# Fitting a nanobody to a cystatin domain

Let's begin with an isoleucine, one residue from the end of our target, a cystatin domain-containing protein. It offers a binder two kinds of grip: a hydrophobic side chain and a backbone open to hydrogen bonding.

Here is the target: MAGGWNLKEISSKLPEDVEKGFKEVTQHLVGASYEPVLYAGSQVVAGFNYMIICKQILSDKDATEHLVKLVINVFNEKWSIVDIDEIV

And here is our starting nanobody: EVQLVESGGGLVQAGESLRLSCAASGSIASADFAGWYRQPPGKQREGVAAITSNGIAFYAESVKGRFAISKANAKNTVYLQMNSLRPEDTAVYYCKVYISGRTYWGQGTQVTVSS

The two are predicted to dock like this:
């Protein structure tokens, strides 16, 4: 079930370890690039989830842009993507 | 629990402007984002604009330069200024607010743009 998100960490900058994890899980994705817009918070799970609102830029010829909500997880020092939801 | 009520829709001619309002029953200052969505006749609901808690606005390509989203936290209200309206902008417009992992939707307001 959805746990509570800690929103006291809302910031225009990613925390340093979250930025590392963000780059790790996004820099090799095929078809799109991601630029952080807002660090929206964290959630305690098995490890931590982090919510990051991003600009998504598709690799199509029009360079189509979306605003997306990205959730990434760290567990045992391994980063992964939990979810990518389109906002606009 | 937050309730959202849209207003400001109506029938206008192409080229005219409308301003939509979305009044929230509670604080929206800490919302991760608020946004406007629309459902054109016979089509799926699509995103129009969103504004993040730190004030970054983002727009669908079809409305860039014509629409402007804003938020007045003191009034718990989200606005959509819609200029240079076109018949293709005809849709039911919905407000959405995302707070603490929860999504809240309004009931929608009809915008009809005649040629």
């Amino acid at each position: 079930m959805a746990g509570g998100w800690n929103l006291k960490e809302i910031s225009s900058k990613l925390p340093e370890d979250v930025e590392k994890g963000f780059k790790e899980v996004t820099q090799h994705l095929v078809g799109a690039s991601y630029e952080p817009v807002l660090y929206a918070g964290s959630q305690v799970v098995a490890g931590f989830n982090y919510m990051i609102i991003c600009k998504q830029i598709l690799s199509d010829k029009d360079a189509t842009e979306h605003l997306v909500k990205l959730v990434i997880n760290v567990f045992n020092e391994k980063w992964s993507i939990v979810d990518i939801d389109e906002i606009v | 629990e937050v309730q959202l009520v849209e207003s400001g829709g109506g029938l206008v001619q192409a080229g005219e402007s409308l301003r939509l309002s979305c009044a929230a029953s509670g604080s929206i200052a800490s919302a991760d984002f608020a946004g406007w969505y629309r459902q054109p006749p016979g089509k799926q609901r699509e995103g129009v604009a969103a504004i993040t808690s730190n004030g970054i606005a983002f727009y669908a390509e079809s409305v860039k330069g014509r629409f402007a989203i804003s938020k007045a936290n003191a009034k718990n209200t989200v606005y959509l200024q819609m200029n240079s309206l076109r018949p293709e902008d005809t849709a039911v417009y919905y407000c959405k607010v995302y707070i603490s992992g929860r999504t809240y939707w309004g009931q929608g307001t009809q915008v009809t743009v005649s040629s």

Every structure and binding effect we discuss is computed rather than measured. Numbering is sequential along each chain and follows no antibody scheme.

That isoleucine is the target's Ile87. The binder's Phe33 rests against it and target Ile53, while framework Tyr37 hydrogen-bonds to its backbone. Elsewhere, the binder's Lys64 forms a salt bridge with target Glu65. All substitutions are in the binder, and each variant is built on the running best and compared with it.

## Phe33 to Ile, Phe58 to Asn

We first change Phe33 to Ile in CDR1 and Phe58 to Asn in CDR2, and the modelled interaction gets much weaker. Phe33 lay against target Ile53 and Ile87, and Phe58 against target Lys55, Glu65, His66, Leu67 and Val88. Without these rings the nanobody shifts: Ile33 meets target His28, while Asn58 meets target Leu29 and hydrogen-bonds to the backbone of Val30. The binder's Tyr98 also leaves target Met51 and Lys69. One or both rings probably help position the binder, and we keep the starting design.

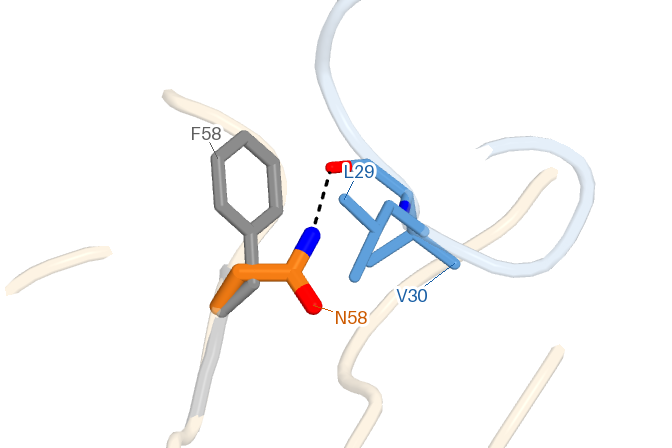
Phe58 to Asn, with the old binder laid onto the new pose, the old side chain gray, the new one orange, and target Leu29 and Val30 blue. Each close-up shows one of several predicted models, with close polar atoms joined by dashes; the discussion ignores those that don't recur across predictions.

## Tyr98 to Phe

Changing Tyr98 to Phe in CDR3 gives a better predicted binder. Either ring sits against target Met51 and Lys69, so the partners stay the same. Only a hydroxyl goes, and perhaps it was costly to bury beside methionine and the hydrocarbon stem of lysine. This becomes the running best.

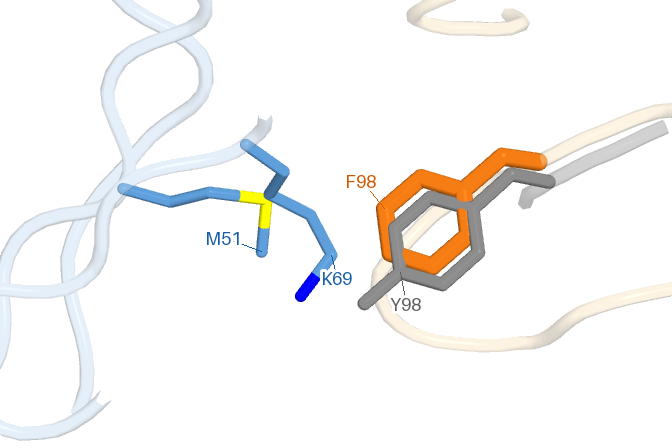
Tyr98 to Phe beside target Met51 and Lys69.

## Ser30 to Gly, Phe98 to Tyr

With Ser30 to Gly and Phe98 to Tyr, the variant is predicted to bind worse. In CDR1, glycine gives up serine's faint contact with target Ile10. Tyr98 still meets target Met51 and Lys69, but it undoes the previous gain, which may be explanation enough. We carry neither forward.

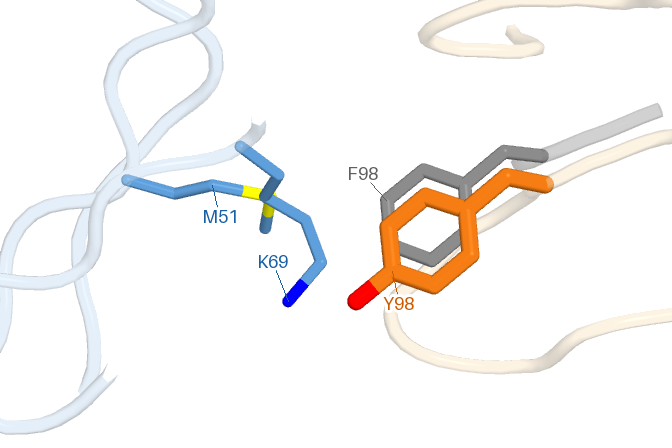
Phe98 to Tyr with target Met51 and Lys69.

## Asn54 to Ser, Phe58 to Leu, Phe98 to Trp

Now take Asn54 to Ser, Phe58 to Leu and Phe98 to Trp. This variant is expected to be a far weaker binder, and it cannot be placed reliably on the target. In the running best, which stays, Asn54 in CDR2 hydrogen-bonds to the backbone of target Val37 and touches Leu38. Serine may fall short, leucine may cover less than Phe58, and tryptophan may crowd target Met51, but we cannot separate these possibilities.

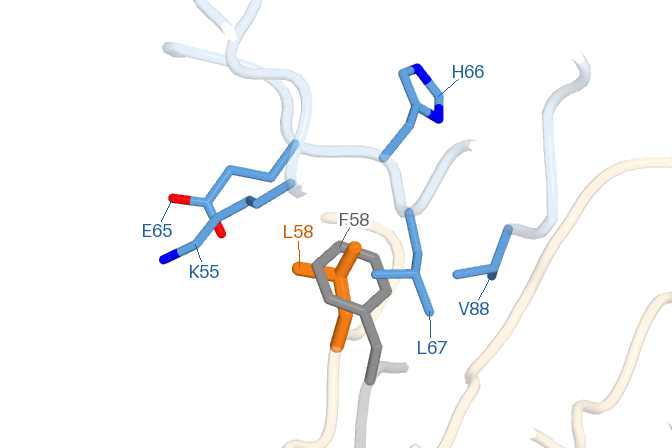
Phe58 to Leu with target Lys55, Glu65, His66, Leu67 and Val88.

## Asp32 to Val, Ile56 to Gly, Thr103 to Ser

Next come Asp32 to Val, Ile56 to Gly and Thr103 to Ser, and the modelled interaction gets stronger. In CDR1, Asp32 lay against target Ala40; valine keeps that contact and adds target Ile53, plausibly suiting this nonpolar patch better than a charge does. Gly56 in CDR2 loses isoleucine's contact with target Val37, and position 103 in CDR3 has no lasting contact either way.

The neighbours adjust too. The binder's Phe58 picks up target Val37 while leaving Lys55, Glu65 and His66, and its Asn54 gains a hydrogen bond to target Ser12. We cannot credit any one substitution, and all three enter the running best.

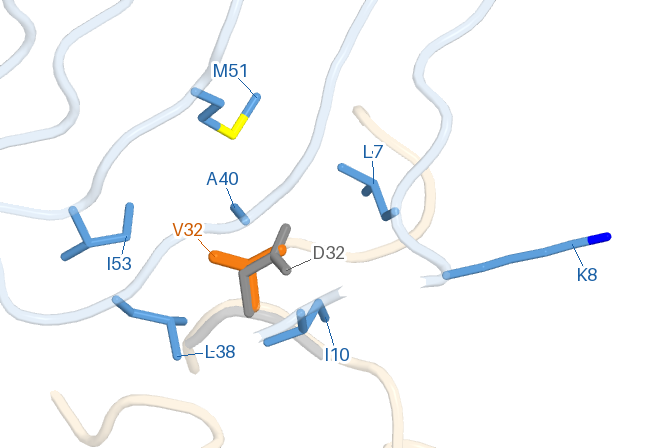
Asp32 to Val among target residues including Ile10, Leu38, Ala40 and Ile53.

## Ser30 to Ala, Phe33 to Val

Ser30 to Ala with Phe33 to Val makes a much poorer predicted binder. Position 30 still only brushes target Ile10. Valine touches target Ile53 and Ile87, where Phe33 in the running best touches only Ile87. Yet the binder's Tyr37 loses its hydrogen bond to target Ile87, and Phe98 loses target Lys69. The smaller side chain may seat the binder differently. We set this variant aside.

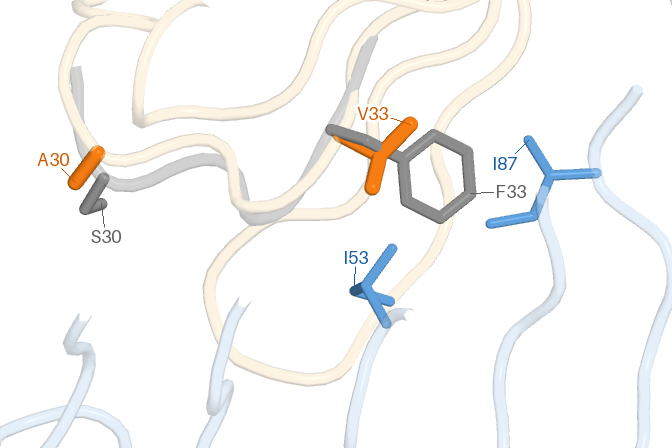
Phe33 to Val and Ser30 to Ala, with target Ile53 and Ile87.

## Val32 to Asp, Phe98 to Tyr, Ser103 to Thr

What about Val32 to Asp, Phe98 to Tyr and Ser103 to Thr? With these reversions, the nanobody is predicted to bind much worse. Aspartate trades valine's packing against target Ala40 and Ile53 for glancing contacts, and the binder's Asn54 loses its bond to target Ser12. Tyr98 keeps the same partners, and Thr103 has no steady ones. Returning polar groups to nonpolar surroundings is the likely cost, and the running best stands.

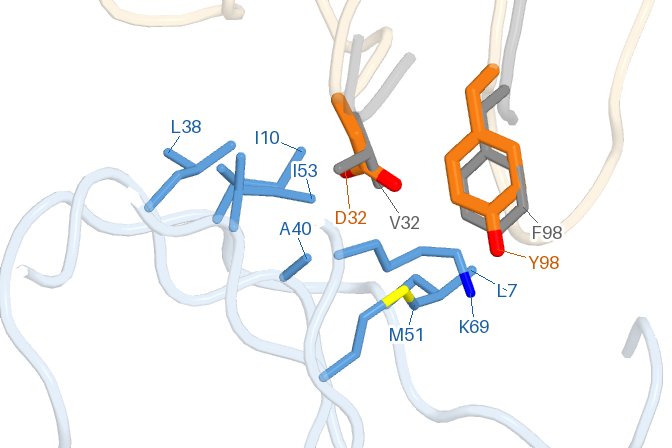
Val32 to Asp and Phe98 to Tyr, with target residues including Ala40, Met51, Ile53 and Lys69.

## Thr52 to Arg, Asn54 to Gly

When we change Thr52 to Arg and Asn54 to Gly in CDR2, the modelled interaction gets far weaker. No trustworthy arrangement of the complex emerges. Thr52 grazed target Val37, Ile53 and Leu67, an awkward setting for a long, charged arginine. Glycine, meanwhile, removes the side chain from a residue that bonded to target Ser12 and Val37. Either could be responsible, and neither is kept.

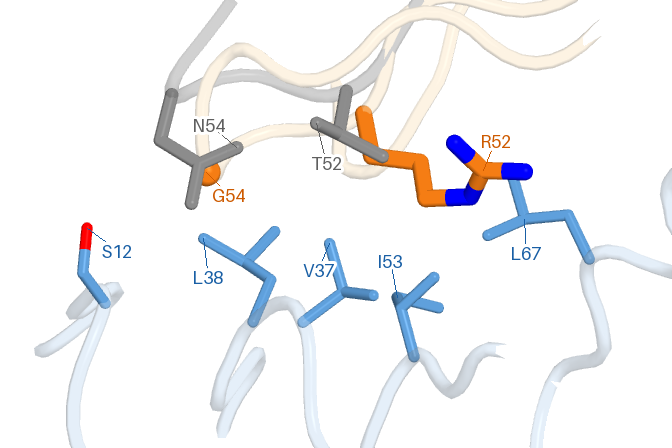
Thr52 to Arg and Asn54 to Gly laid onto the earlier design's pose, with target Ser12, Val37, Leu38, Ile53 and Leu67.

## Phe33 to Ile

Here is Phe33 to Ile alone, and it is expected to be a much weaker binder. Like valine, isoleucine retains target Ile87 and adds Ile53, while the binder's Tyr37 loses its hydrogen bond to the target's backbone and Phe98 loses target Lys69. This time we can assign the loss to position 33, whose ring seems to support contacts elsewhere. Phe33 stays.

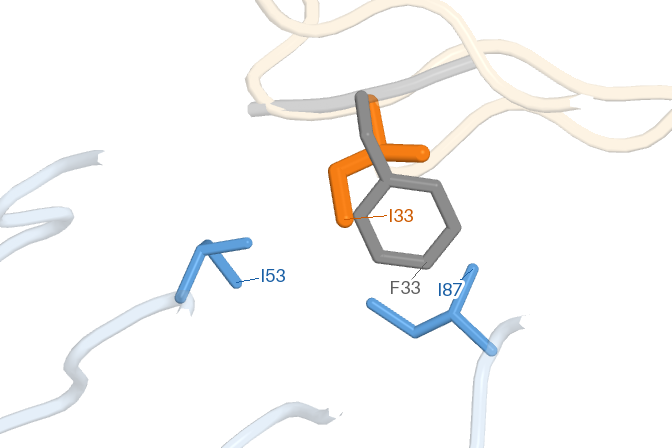
Phe33 to Ile beside target Ile53 and Ile87.

## Val32 to Phe, Asn54 to Tyr, Phe98 to Lys

Combining Val32 to Phe, Asn54 to Tyr and Phe98 to Lys yields a far poorer predicted binder. Its position on the target is uncertain, so we reason from the old contacts. Phenylalanine may be too bulky beside target Ala40, tyrosine may not reproduce asparagine's hydrogen bonds, and lysine may repel target Lys69. We keep none of them.

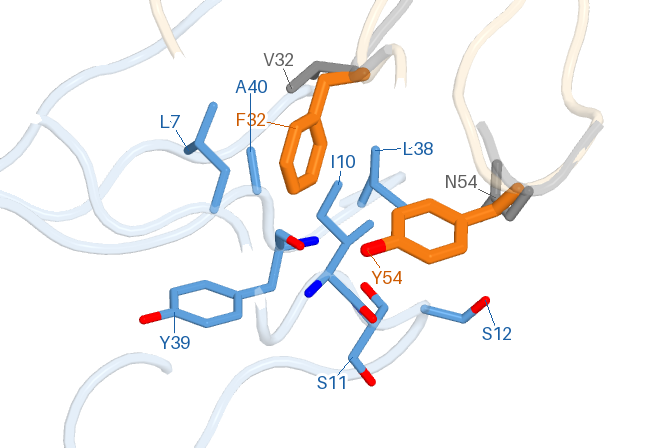
Asn54 to Tyr and Val32 to Phe laid onto the earlier design's pose, with target residues including Ile10, Ser12, Leu38 and Ala40.

## Val32 to Asn, Phe33 to Leu, Ser53 to Asn

The variant with Val32 to Asn, Phe33 to Leu and Ser53 to Asn is predicted to bind far worse, again without a dependable pose. It makes the partner of target Ala40 polar, removes the ring beside target Ile87, and enlarges a CDR2 serine that skimmed target Ile10 and Leu38. Earlier variants cast suspicion on the first two changes, though nothing is isolated here. The running best is unchanged.

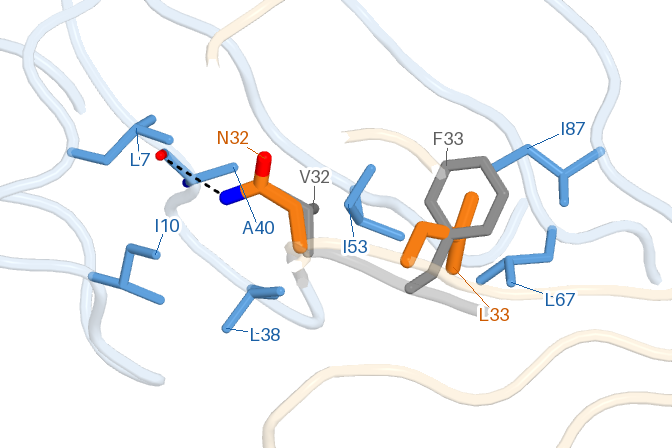
Val32 to Asn and Phe33 to Leu, with target residues including Ala40, Ile53 and Ile87.

## Val32 to Ser, Phe58 to Tyr

With Val32 to Ser and Phe58 to Tyr, the modelled interaction gets much weaker. Serine only grazes target Ile10, Leu38 and Ala40, where valine sat snugly against Ala40 and Ile53. Tyr58 keeps the ring's contacts with target Val37 and Leu67. Lost packing at position 32 is a plausible cause, although the new hydroxyl at 58 may also cost something. Both are dropped.

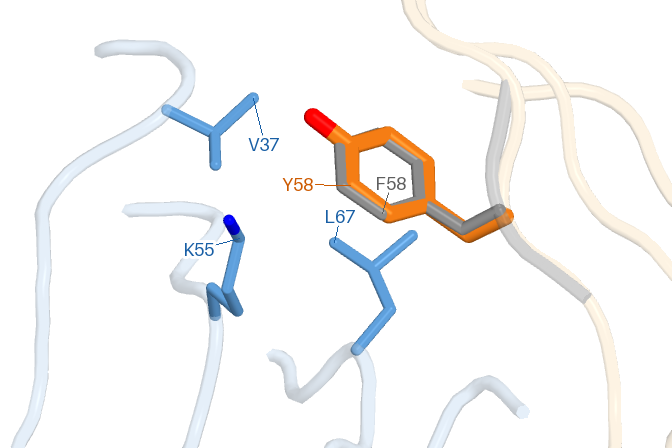
Phe58 to Tyr with target Val37, Lys55 and Leu67.

## Gly55 to Asp

After changing Gly55 to Asp in CDR2, the nanobody is predicted to bind about as well as before. Neither residue makes lasting contact with the target, which probably explains why a charge is tolerated here. The running best retains glycine.

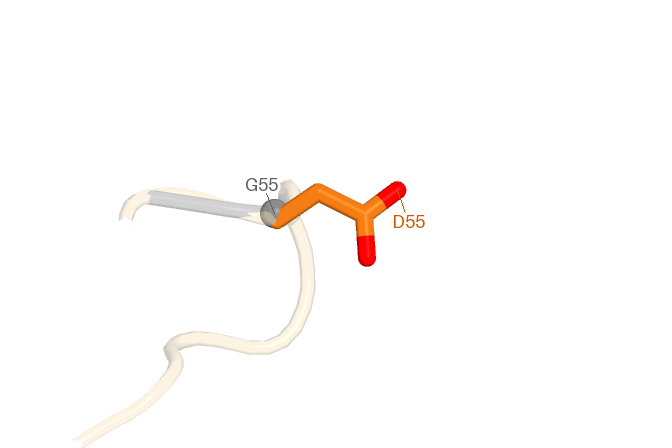
Gly55 to Asp, with no target residue near enough to draw.

## Tyr59 to Leu, Phe98 to Leu

Tyr59 to Leu together with Phe98 to Leu gives a poorer predicted binder. Position 59 in CDR2 lightly touches target Val88 either way. Leu98 keeps target Met51 but loses Lys69, suggesting that a ring spans the pair better. We retain both aromatic residues.

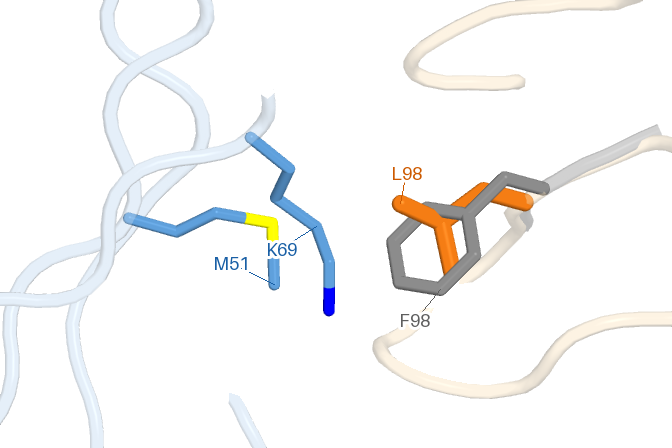
Phe98 to Leu with target Met51 and Lys69.

## Ser53 to Asn, Ser100 to Gly

Now consider Ser53 to Asn with Ser100 to Gly. This variant is expected to be a stronger binder. Asparagine settles against target Ile10 and Leu38, which serine hardly reached, while position 100 in CDR3 still just brushes target Leu7. The longer reach at 53 is a plausible explanation, though glycine could also help by reshaping its loop. Both join the running best.

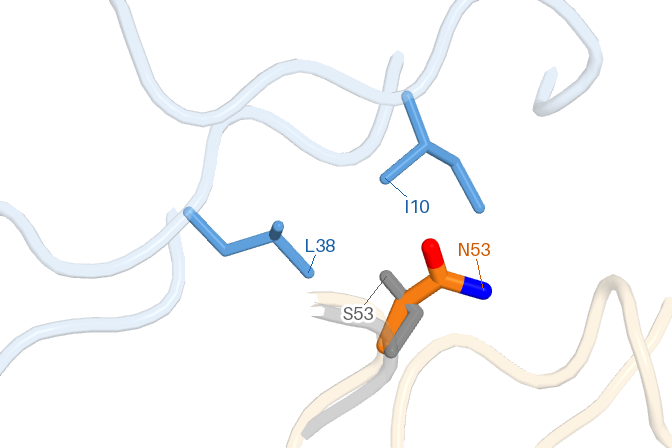
Ser53 to Asn beside target Ile10 and Leu38.

## Phe33 to Val, Asn54 to Leu

With Phe33 to Val and Asn54 to Leu, the nanobody is predicted to bind far worse. Leucine rests against target Ser12 and Leu38, but its nonpolar side chain cannot replace asparagine's hydrogen bonds to target Ser12 and the Val37 backbone. Valine again adds target Ile53 to its contact with Ile87, while the binder's Tyr37 loses its hydrogen bond to target Ile87 and Phe98 parts from target Lys69. Both substitutions may contribute, and we carry neither forward.

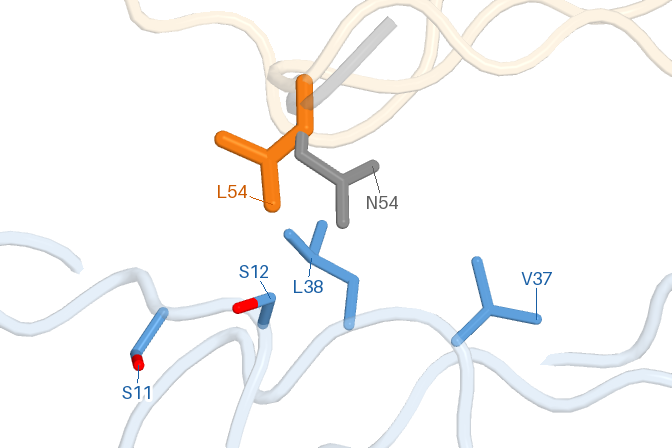
Asn54 to Leu with target Ser11, Ser12, Val37 and Leu38.

## What this target wants from a binder

That brings us to the best design overall: EVQLVESGGGLVQAGESLRLSCAASGSIASAVFAGWYRQPPGKQREGVAAITNNGGAFYAESVKGRFAISKANAKNTVYLQMNSLRPEDTAVYYCKVFIGGRSYWGQGTQVTVSS

It carries Asp32 to Val, Ser53 to Asn, Ile56 to Gly, Tyr98 to Phe, Ser100 to Gly and Thr103 to Ser. It is predicted to bind far better than the start, with a confidently modelled interface.

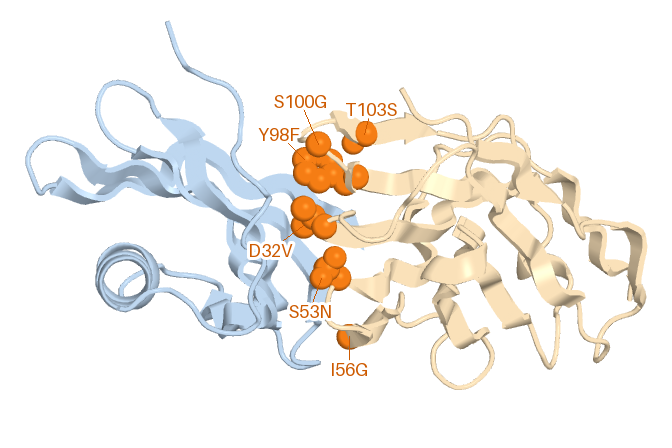
The whole final complex, with the target pale blue, the binder pale orange and the side chains that differ from the start as orange spheres.

The predictions favor nonpolar side chains against the target's largely hydrophobic strands. On the binder, that means a compact valine at 32 for target Ala40 and Ile53, and phenylalanines at 33 for target Ile87, at 58 for target Val37 and Leu67, and at 98 for target Met51 and Lys69. Our clearest evidence concerns 33 and 98, where substitutions were tried alone.

Around that core, the favored design places Thr52 against target Val37 and Asn53 against target Ile10 and Leu38. It also keeps specific polar links: Asn54 to target Ser12 and the Val37 backbone, Tyr37 to the backbone of target Ile87, and Lys64 to target Glu65, although those two framework residues were never varied.

The predictions argue against an aliphatic replacement at 33 or an added hydroxyl at 98. From combined substitutions, and so less firmly, they also disfavor polar or bulky residues at 32, arginine at 52, and replacing Asn54, Phe58 or Phe98. And as position 33 shows us, a substitution can gain a contact of its own while costing the modelled interface more elsewhere.